Substitutions in a helical minibinder against a fungal CheW-like domain

A surface of strands and loops, rich in isoleucine, valine and proline but interrupted by aspartates, poses a mixed chemical problem: a binder has to cover nonpolar side chains while accommodating the charges and backbone groups among them. The site studied here belonged to a CheW-like domain-containing protein from Scleroderma citrinum Foug A. All structures and changes in binding came from computation, and none was measured.

Target sequence: MLPYAFEAPIFSAIFPKDDHVVTVNGRGQLIVIKRIPDIMPPIFRFQGIGPIGIERFEISIVIDGKRLNVIARGDEVVAIPGLPPQPFHIPYHKERKAYSIEEPSFRPISLWGVKHGEIFIETNPGVIFPPEQLFRLGGHEN

Starting minibinder, 81 residues: QREREREEEEEEELLDRLLIKMLKKMLKEAKRELARSGRRRGSAAASALLRSIQSLLYYLFVEQRQEARAARAARRRRRQQ

Here is the predicted structure of the unmutated complex.
């Protein structure tokens, strides 16, 4: 479904429109804010790793000319200089028309979750995914 | 009481509008500089540069908003002393 390598903005699935975007704050933490009018949302790069069809990606973003790898560090998701890349599994959820962004693990699933506009690593037994744990990738909503 | 809370919300909304206006002005100026550099409008290189600039503007928006909130909180603490 997703291309092996692509770029896209990331939108929170809490809201039905693509008007809440993922960006990075001054601490390097990934956060969700309302889209700024007439300014293109931040674009993340998704670089496939491993066999085609596994849907595992390294995620990065360019800020001020520097490519920063997006990684889970403790219970936060961060993009700061000098950190090595981390794979994420990004499966599609047909019923929600959105993606989860998961650390490759068995159970319970460790994944991105939005709480009070900040993105944390949360757990999920793998059955029901609330909108707070789901994201839309611009240009890849199917 | 509630009037103060309403005034603080209005001040924050005004700040947001001013920051957005400033960011749009910065984007417009960046587009002008790209045009002066001889780069073709709509080229892949110009598009990539504009995307990079807009990601930086989002980063700056978040930073400026956070600094304004911190300054407001500091003023509140000084008045309570």
């Amino acid at each position: 479904m997703l291309p092996y390598a692509f770029e896209a903005p990331i939108f929170s699935a809490i809201f039905p429109k693509d008007d809440h975007v993922v960006t990075v704050n001054g601490r390097g933490q990934l956060i969700v804010i309302k889209r700024i009018p007439d300014i293109m949302p931040p674009i993340f790069r998704f670089q496939g790793i491993g066999p085609i069809g596994i849907e595992r990606f390294e995620i990065s973003i360019v800020i001020d000319g520097k490519r920063l790898n997006v990684i889970a560090r403790g219970d936060e998701v961060v993009a700061i200089p000098g950190l090595p890349p981390q794979p994420f599994h990004i499966p599609y959820h047909k019923e929600r028309k959105a993606y989860s962004i998961e650390e490759p693990s068995f159970r319970p699933i460790s994944l991105w979750g939005v709480k009070h506009g900040e993105i944390f690593i949360e757990t999920n037994p793998g059955v029901i995914f609330p909108p707070e744990q789901l994201f839309r990738l611009g240009g890849h909503e199917n | 009481q509630r009037e103060r809370e309403r005034e603080e919300e209005e001040e924050e909304e005004l700040l947001d509008r001013l920051l957005i206006k400033m960011l749009k002005k910065m984007l417009k100026e960046a587009k002008r500089e790209l045009a002066r550099s001889g780069r073709r409008r709509g080229s892949a290189a110009a598009s990539a540069l504009l995307r990079s600039i807009q990601s930086l503007l989002y980063y700056l928006f978040v930073e400026q908003r956070q600094e304004a909130r911190a300054a407001r909180a500091a003023r509140r603490r000084r008045r309570q002393q």

The binder met the target mainly through its second helix, which included positions 51 to 66, while the first helix supplied positions 20 to 27. Every substitution was made in the binder, and each step was built on and compared with the running best.

Step 1 put serine in place of Arg51, histidine in place of Gln54, asparagine in place of Ser55 and aspartate in place of Gln66. Arg51 had paired with target Glu7 and touched Met40, and Gln54 had lain against target Ile39 and Met40, hydrogen bonding to the latter's backbone. Ser55 had only grazed the target, and Gln66 had no lasting contact. The set was predicted to strengthen binding and became the running best. Ser51 gave up the arginine's contacts, His54 kept the glutamine's, and Asp66 brushed target Asn25. Asn55 reached target Ile61 and hydrogen bonded to the backbone of target Ile43 and Val62, while binder Leu23 and Leu57 settled against target Ile39. The new hydrogen bonds may have outweighed the lost salt bridge, although no substitution was tested alone.

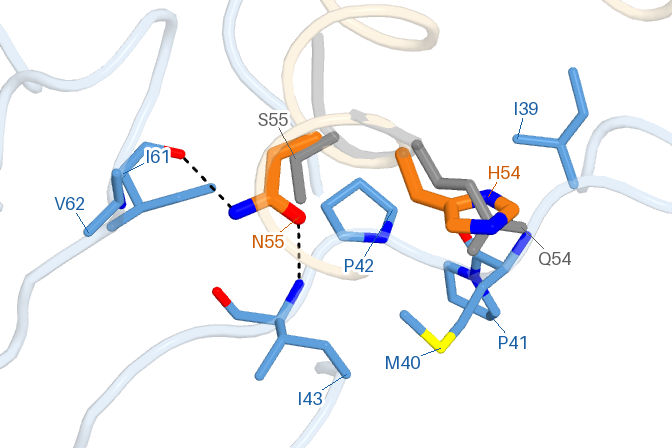
Histidine in place of Gln54 and asparagine in place of Ser55 near target Ile39, Met40, Ile43 and Val62, with old side chains gray, new ones orange and target residues blue. Here and below, any dashes link polar atoms that lie close in one sampled model; the text follows the consensus of the predictions, so the two can differ.

Step 2 placed phenylalanine at Lys24, which had touched target Pro37 and formed a salt bridge with Asp38, and valine at Leu56, a neighbor of target Asp64. Binding was predicted to weaken greatly. Phe24 still touched Asp38 but could not pair with its charge, a plausible cost, and Val56 met target Ile63 instead of Asp64.

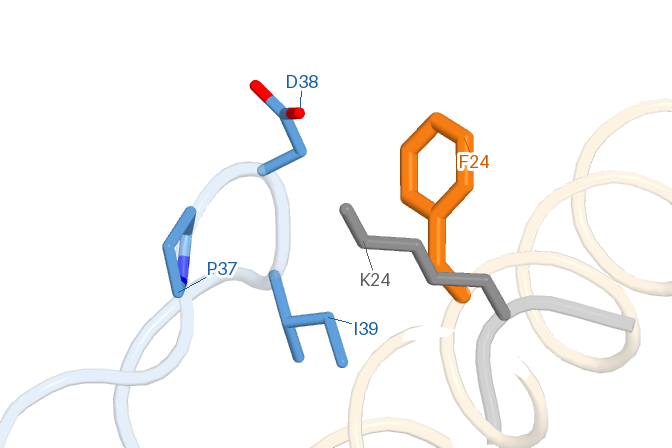
Phenylalanine in place of Lys24, beside target Pro37, Asp38 and Ile39.

In step 3, aspartate replaced Asn55, glutamate Leu56, glutamine Tyr58 and threonine Tyr59. Besides the backbone bonds of Asn55 and the Asp64 contact of Leu56, this involved two broad footprints. Tyr58 had sat among target Val21, Thr23, Ile33, Ile36, Ile39, Pro41 and Pro42, hydrogen bonding to the Ile36 backbone, and Tyr59 had covered target Val24, Asn25, Gly26 and Ile63. The variant was predicted to weaken binding severely, and no reliable complex emerged. Both rings were gone, and aspartate lacks the amide with which asparagine donates hydrogen bonds, so several causes were possible.

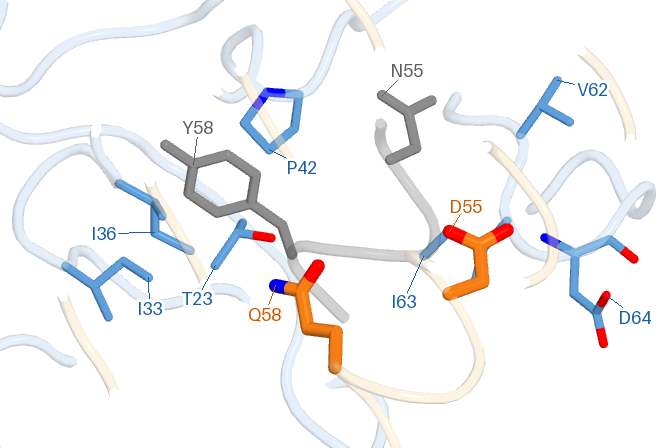
Glutamine in place of Tyr58 and aspartate in place of Asn55, overlaid on the earlier pose near target Ile36, Pro42 and Val62.

Step 4 introduced lysine for Leu23 and isoleucine for Leu57, both beside target Ile39, with methionine for Leu56 at target Asp64 and phenylalanine for Tyr59 over target Val24 to Gly26. A large weakening of binding was predicted. Met56, Ile57 and Phe59 kept their predecessors' partners, but Lys23 left the interface, and binder Ile20 and Lys24 lost target Pro37. A charge at position 23 may have sat poorly beside the nonpolar Ile39.

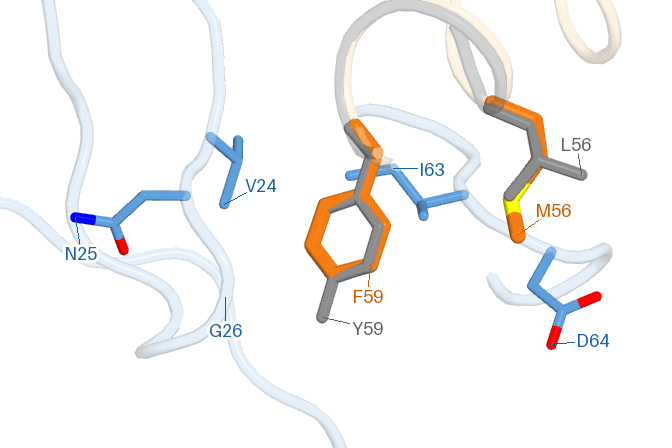
Phenylalanine in place of Tyr59 and methionine in place of Leu56, with target Asn25, Gly26, Ile63 and Asp64.

Step 5 put leucine in place of Ile20, which had touched target Ile36 and Pro37, and glutamate in place of binder Val62, which had touched target Asn25, Ile31 and Ile33. The pair was predicted to weaken binding markedly. Leu20 lost Ile36, and both Glu62 and binder Phe61 lost Ile33, although binder Asp66 gained a salt bridge to target Arg27. A carboxylate among isoleucines, together with thinner nonpolar contact, probably cost more than that bridge returned.

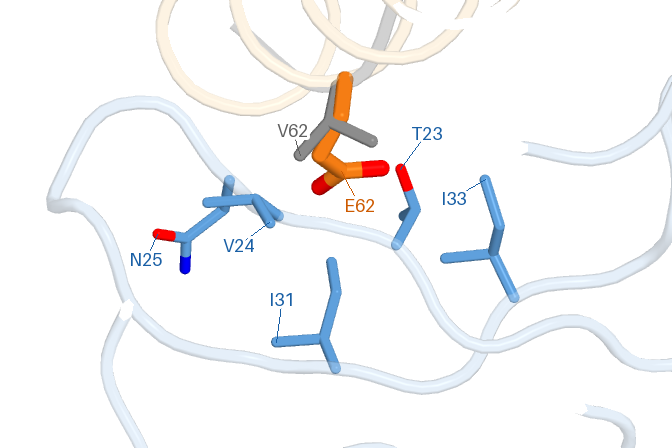
Glutamate in place of binder Val62, near target Asn25, Ile31 and Ile33.

Step 6 combined tryptophan in place of Leu57, next to target Ile39, with phenylalanine in place of Tyr59, over target Val24 to Gly26 and Ile63. Predicted binding was about the same, and the running best stood. Trp57 reached target Ile36 as well as Ile39, and Phe59 kept the tyrosine's partners, suggesting that the hydroxyl was dispensable. Binder Lys24 gained a hydrogen bond to the target Pro37 backbone, while other first-helix contacts lapsed.

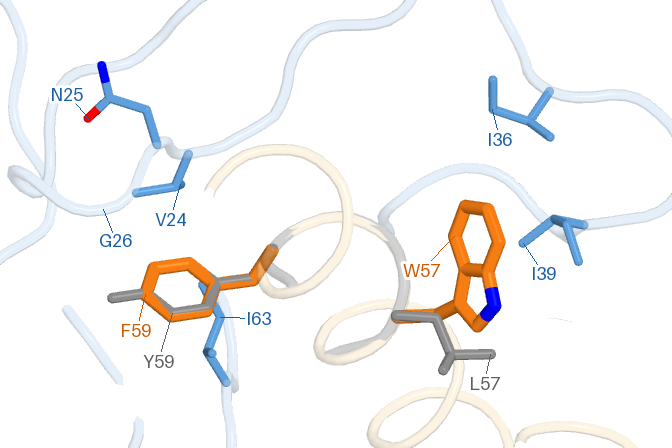
Tryptophan in place of Leu57 and phenylalanine in place of Tyr59, with target Asn25, Ile36, Ile39 and Ile63.

In step 7, leucine replaced His54, the partner of target Ile39 and Met40, and serine replaced Phe61, which had rested on target Ile33 and Ile36. This was predicted to weaken binding sharply, leaving the binder's placement uncertain. Leucine's side chain cannot hydrogen bond and serine is too small to cover two isoleucines, so either could have been responsible.

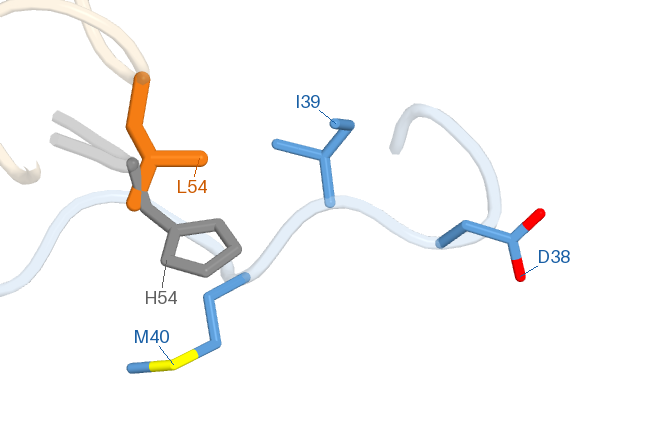
Leucine in place of His54, beside target Asp38, Ile39 and Met40.

Step 8 exchanged Ser52 for aspartate, Tyr58 for phenylalanine, Arg65 for glycine and Asp66 for arginine. Only Tyr58, with its hydrogen bond to target Ile36, had been closely engaged. Binding was predicted to become far weaker, with no dependable model of the complex. The missing hydroxyl may have mattered, but glycine could also have loosened the helix.

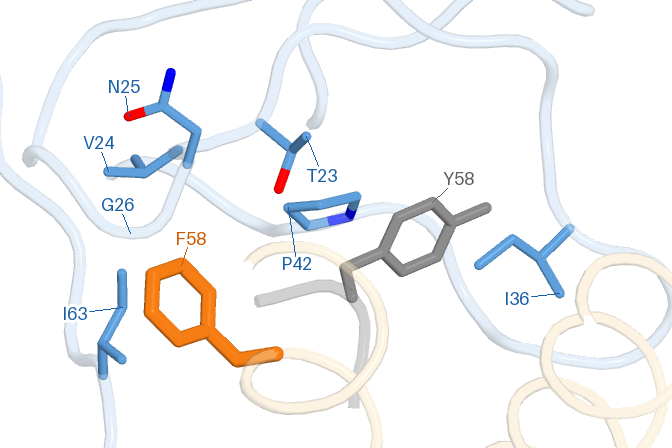
Phenylalanine in place of Tyr58, superimposed on the earlier pose near target Thr23, Ile36 and Pro42.

Step 9 brought methionine to Leu27, lysine to Leu56, arginine to Tyr58 and alanine to Phe61. Leu27 had skimmed target Asp38 and Ile39, Leu56 had met Asp64, and both rings had lain against Ile33 and Ile36. The combination was predicted to weaken binding greatly and gave no trustworthy arrangement. A charge in the nonpolar pocket and a smaller side chain beside it were likely liabilities.

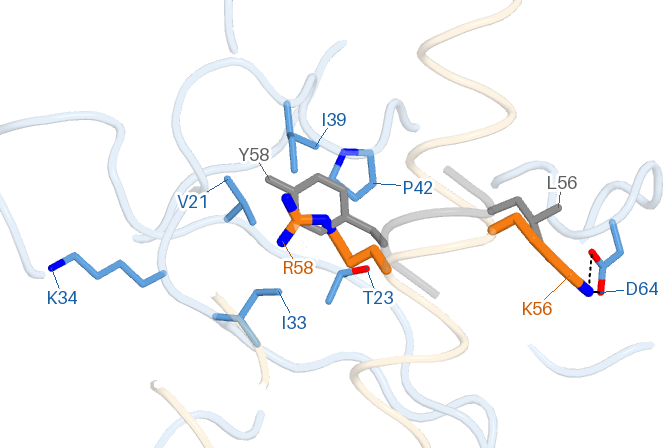
Arginine in place of Tyr58 and lysine in place of Leu56, with target Val21, Ile33, Pro42 and Asp64.

Step 10 substituted leucine for Ile20, phenylalanine for Leu23, lysine for Leu56 and isoleucine for Arg65. The first two had covered target Ile36, Pro37 and Ile39, Leu56 had touched Asp64, and Arg65 had grazed Ile31 and Ile33. Predicted binding weakened severely, and the complex could not be modelled with confidence. The earlier contacts offered no clear explanation, though a lysine placed near target Asp64 was evidently not enough to compensate.

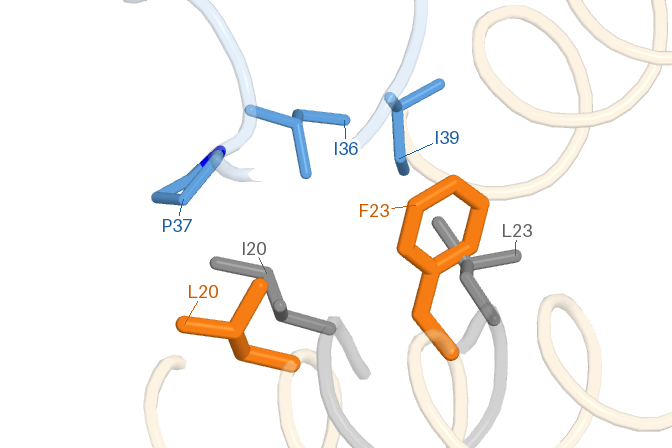
Leucine in place of Ile20 and phenylalanine in place of Leu23, near target Ile36, Pro37 and Ile39.

Step 11 put serine in place of Tyr59, glutamine in place of Phe61, histidine in place of Arg65 and asparagine in place of Asp66. The rings had covered target Val24 to Gly26, Ile63, Ile33 and Ile36, whereas the other two were peripheral. The set was predicted to weaken binding substantially, and the binding mode was unresolved. Smaller polar side chains presumably left that surface poorly covered.

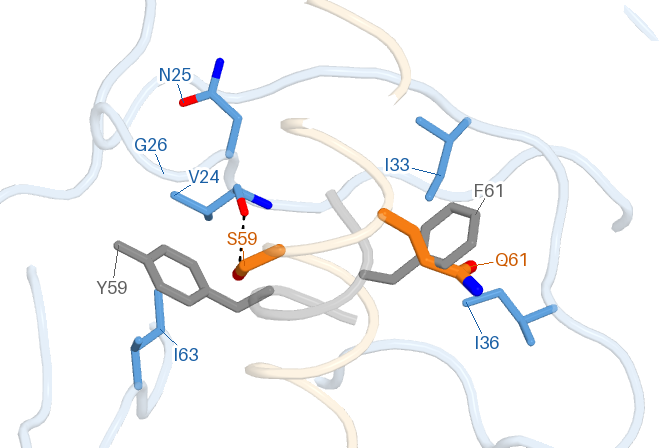
Serine in place of Tyr59 and glutamine in place of Phe61, with target Asn25, Ile33, Ile36 and Ile63.

In step 12, methionine replaced His54 and serine replaced Tyr58, which had hydrogen bonded to the backbone of target Met40 and Ile36, respectively. Much weaker binding was predicted, without a credible complex. Serine retained a hydroxyl but probably could neither fill the pocket nor span it, and methionine lacked histidine's polar nitrogens.

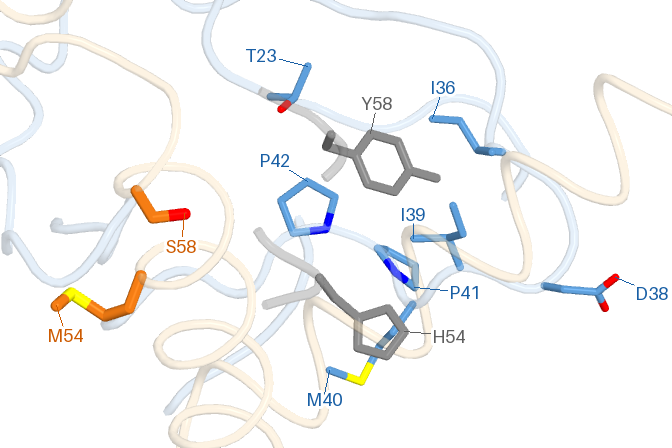
Serine in place of Tyr58 and methionine in place of His54, laid onto the earlier pose near target Ile36, Met40 and Pro42.

Step 13 placed valine at Ser51 and His54, glutamate at Tyr58 and methionine at binder Val62. Ser51 had been free of lasting contact, while the others had spanned the target from Ile31 to Pro42. These substitutions were predicted to weaken binding greatly, and no convincing placement was found. Burying a carboxylate in the tyrosine's pocket would be costly, and valine forms helices relatively poorly.

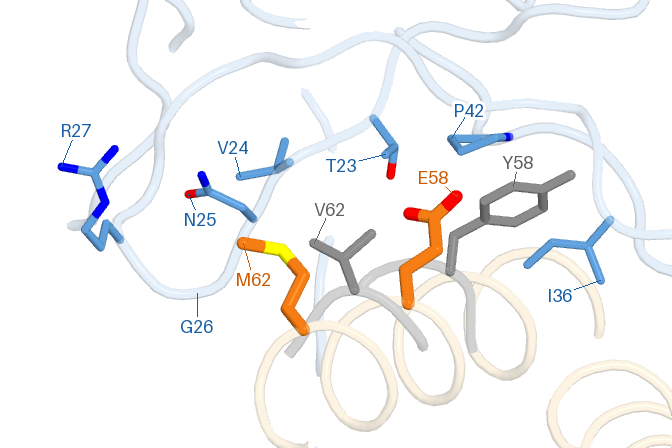
Glutamate in place of Tyr58 and methionine in place of binder Val62, overlaid on the earlier pose near target Thr23, Asn25, Ile36 and Pro42.

Step 14 put tyrosine in place of Leu56, beside target Asp64, and isoleucine in place of Leu57, beside target Ile39. Binding was predicted to be essentially unchanged, and neither was carried forward. Both kept their partners, and the first helix's contacts shifted as in step 6. With Ile57 and Phe59 each now tolerated in another combination, suspicion for step 4 fell on Lys23 or Met56.

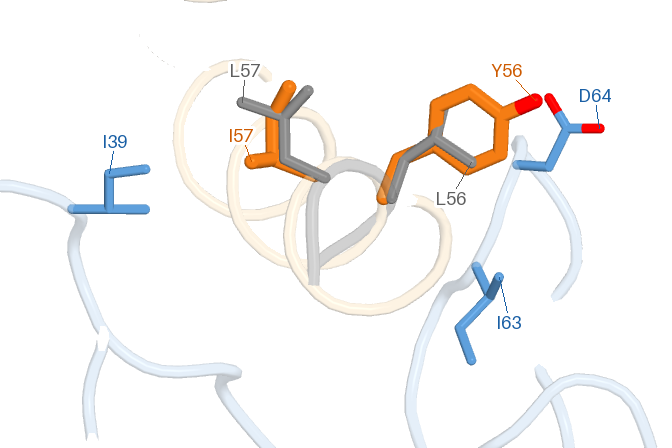
Tyrosine in place of Leu56 and isoleucine in place of Leu57, with target Ile39, Ile63 and Asp64.

Step 15 exchanged Leu23 for aspartate, His54 for tryptophan, Asn55 for serine and Tyr59 for valine. The first two had flanked target Ile39, Asn55 had bonded to the target backbone, and Tyr59 had reached target Asn25 and Ile63. The prediction was a steep weakening of binding, with the binder's position left in doubt. Serine had barely reached the target in the starting design, and valine probably could not match a ring's coverage.

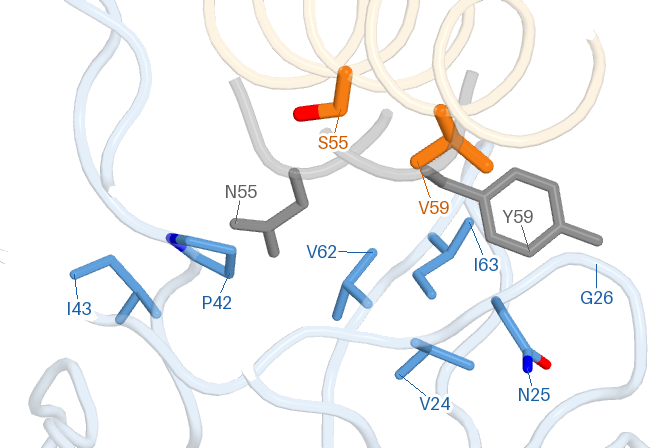
Valine in place of Tyr59 and serine in place of Asn55, superimposed on the earlier pose near target Asn25, Ile43, Val62 and Ile63.

In step 16, phenylalanine replaced Leu23, at target Ile39, and arginine replaced Lys24, at target Pro37 and Asp38. The pair was predicted to weaken binding, though less than the earlier losses. Arg24 preserved the salt bridge, but Phe23 only brushed Ile39, which binder Leu27 now touched, and binder Ile20 lost Pro37. The bulkier side chains may have fitted this loop less well.

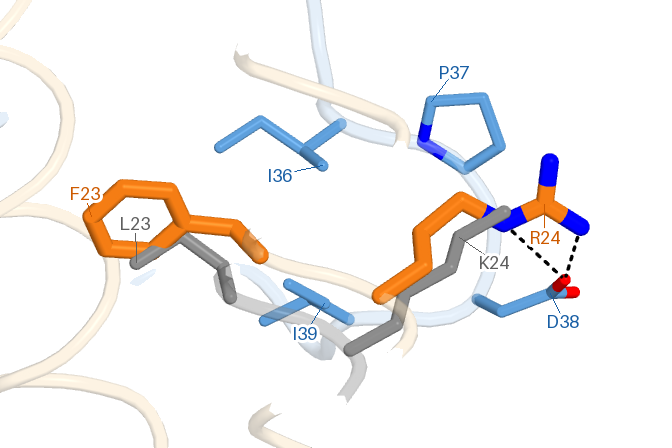
Arginine in place of Lys24 and phenylalanine in place of Leu23, beside target Pro37, Asp38 and Ile39.

Step 17 put glutamate in place of Ser52, which had grazed target Val62 and Gly65, and aspartate in place of Leu56, which had touched target Asp64. Together they were predicted to strengthen binding, and the variant became the running best. Glu52 lay against target Val62, and Asp56 hydrogen bonded to the Asp64 backbone. These gains apparently outweighed the proximity of two negative charges, although the two substitutions were not separated.

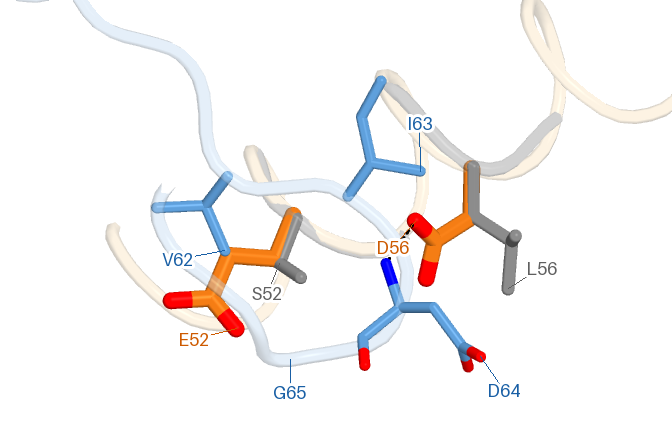
Glutamate in place of Ser52 and aspartate in place of Leu56, with target Val62, Asp64 and Gly65.

Step 18 introduced tyrosine for Ile20, tryptophan for Leu23, valine for Glu52 and asparagine for Asp56. In the new running best, Ile20 had touched target Ile36, Leu23 had skimmed Ile36 and Ile39, and the acidic pair had met target Val62 and Asp64. Binding was predicted to weaken greatly. Val52 and Asn56 retained those contacts and Tyr20 added Pro37, but Trp23 found no stable partner, binder Leu57 lost Ile39, and Lys24 fitted less closely against Asp38. Large rings on the first helix may have disturbed the fit along this loop.

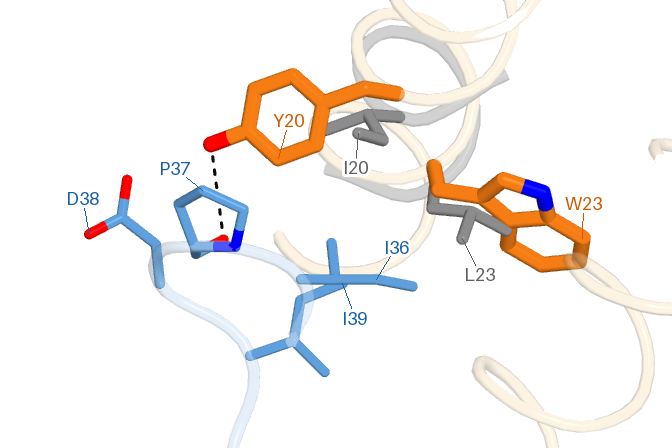
Tyrosine in place of Ile20 and tryptophan in place of Leu23, near target Ile36, Pro37, Asp38 and Ile39.

Step 19 placed methionine at Lys24, threonine at Ser51, phenylalanine at His54 and leucine at Tyr58. Ser51 had just reached target Ile43, while the others had supplied the salt bridge to Asp38 and the hydrogen bonds to Met40 and Ile36. A large weakening of binding was predicted, and no reliable complex was obtained. The nonpolar replacements could not make those polar interactions, which probably contributed.

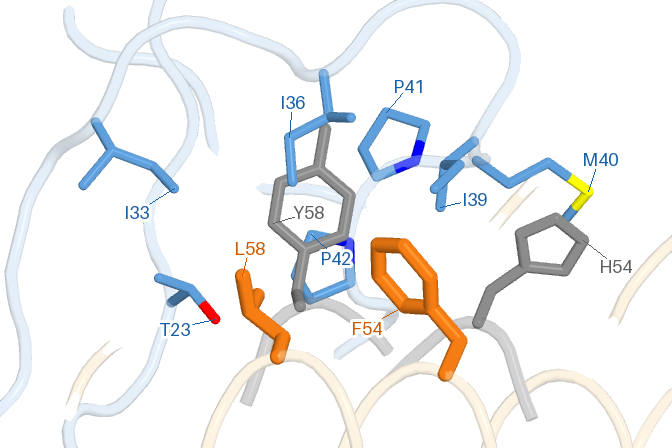
Leucine in place of Tyr58 and phenylalanine in place of His54, laid onto the earlier pose near target Ile33, Ile36, Met40 and Pro42.

The best design overall came from step 17 and carried Ser51, Glu52, His54, Asn55, Asp56 and Asp66. Its interface was modelled with confidence, and it was predicted to bind more strongly than the starting design.

Final sequence: QREREREEEEEEELLDRLLIKMLKKMLKEAKRELARSGRRRGSAAASALLSEIHNDLYYLFVEQRDEARAARAARRRRRQQ

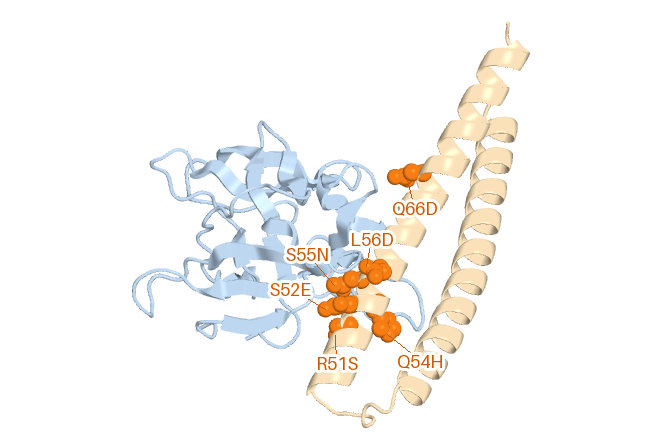
The whole final complex, with the target pale blue, the binder pale orange and side chains that differ from the start as orange spheres.

Overall, the predictions favored a nonpolar core edged by hydrogen bonds to the target's backbone, though every inference rested on grouped substitutions. On the binder, they favored tyrosine at 58 to fill the pocket and bond to target Ile36, an aromatic ring at 59, phenylalanine at 61 and valine at 62 over the target's isoleucines, and a hydrophobic residue of variable size at 57. Around this core they favored His54, Asn55 and Asp56 for the backbone of target Met40, Ile43, Val62 and Asp64, with Glu52 alongside. On the first helix they favored Ile20 and Leu23, with Lys24 paired to target Asp38. They disfavored combinations that replaced Tyr58 or His54, removed the rings at 59 or 61, put charge against the nonpolar patch, or crowded positions 20 to 24 with larger rings.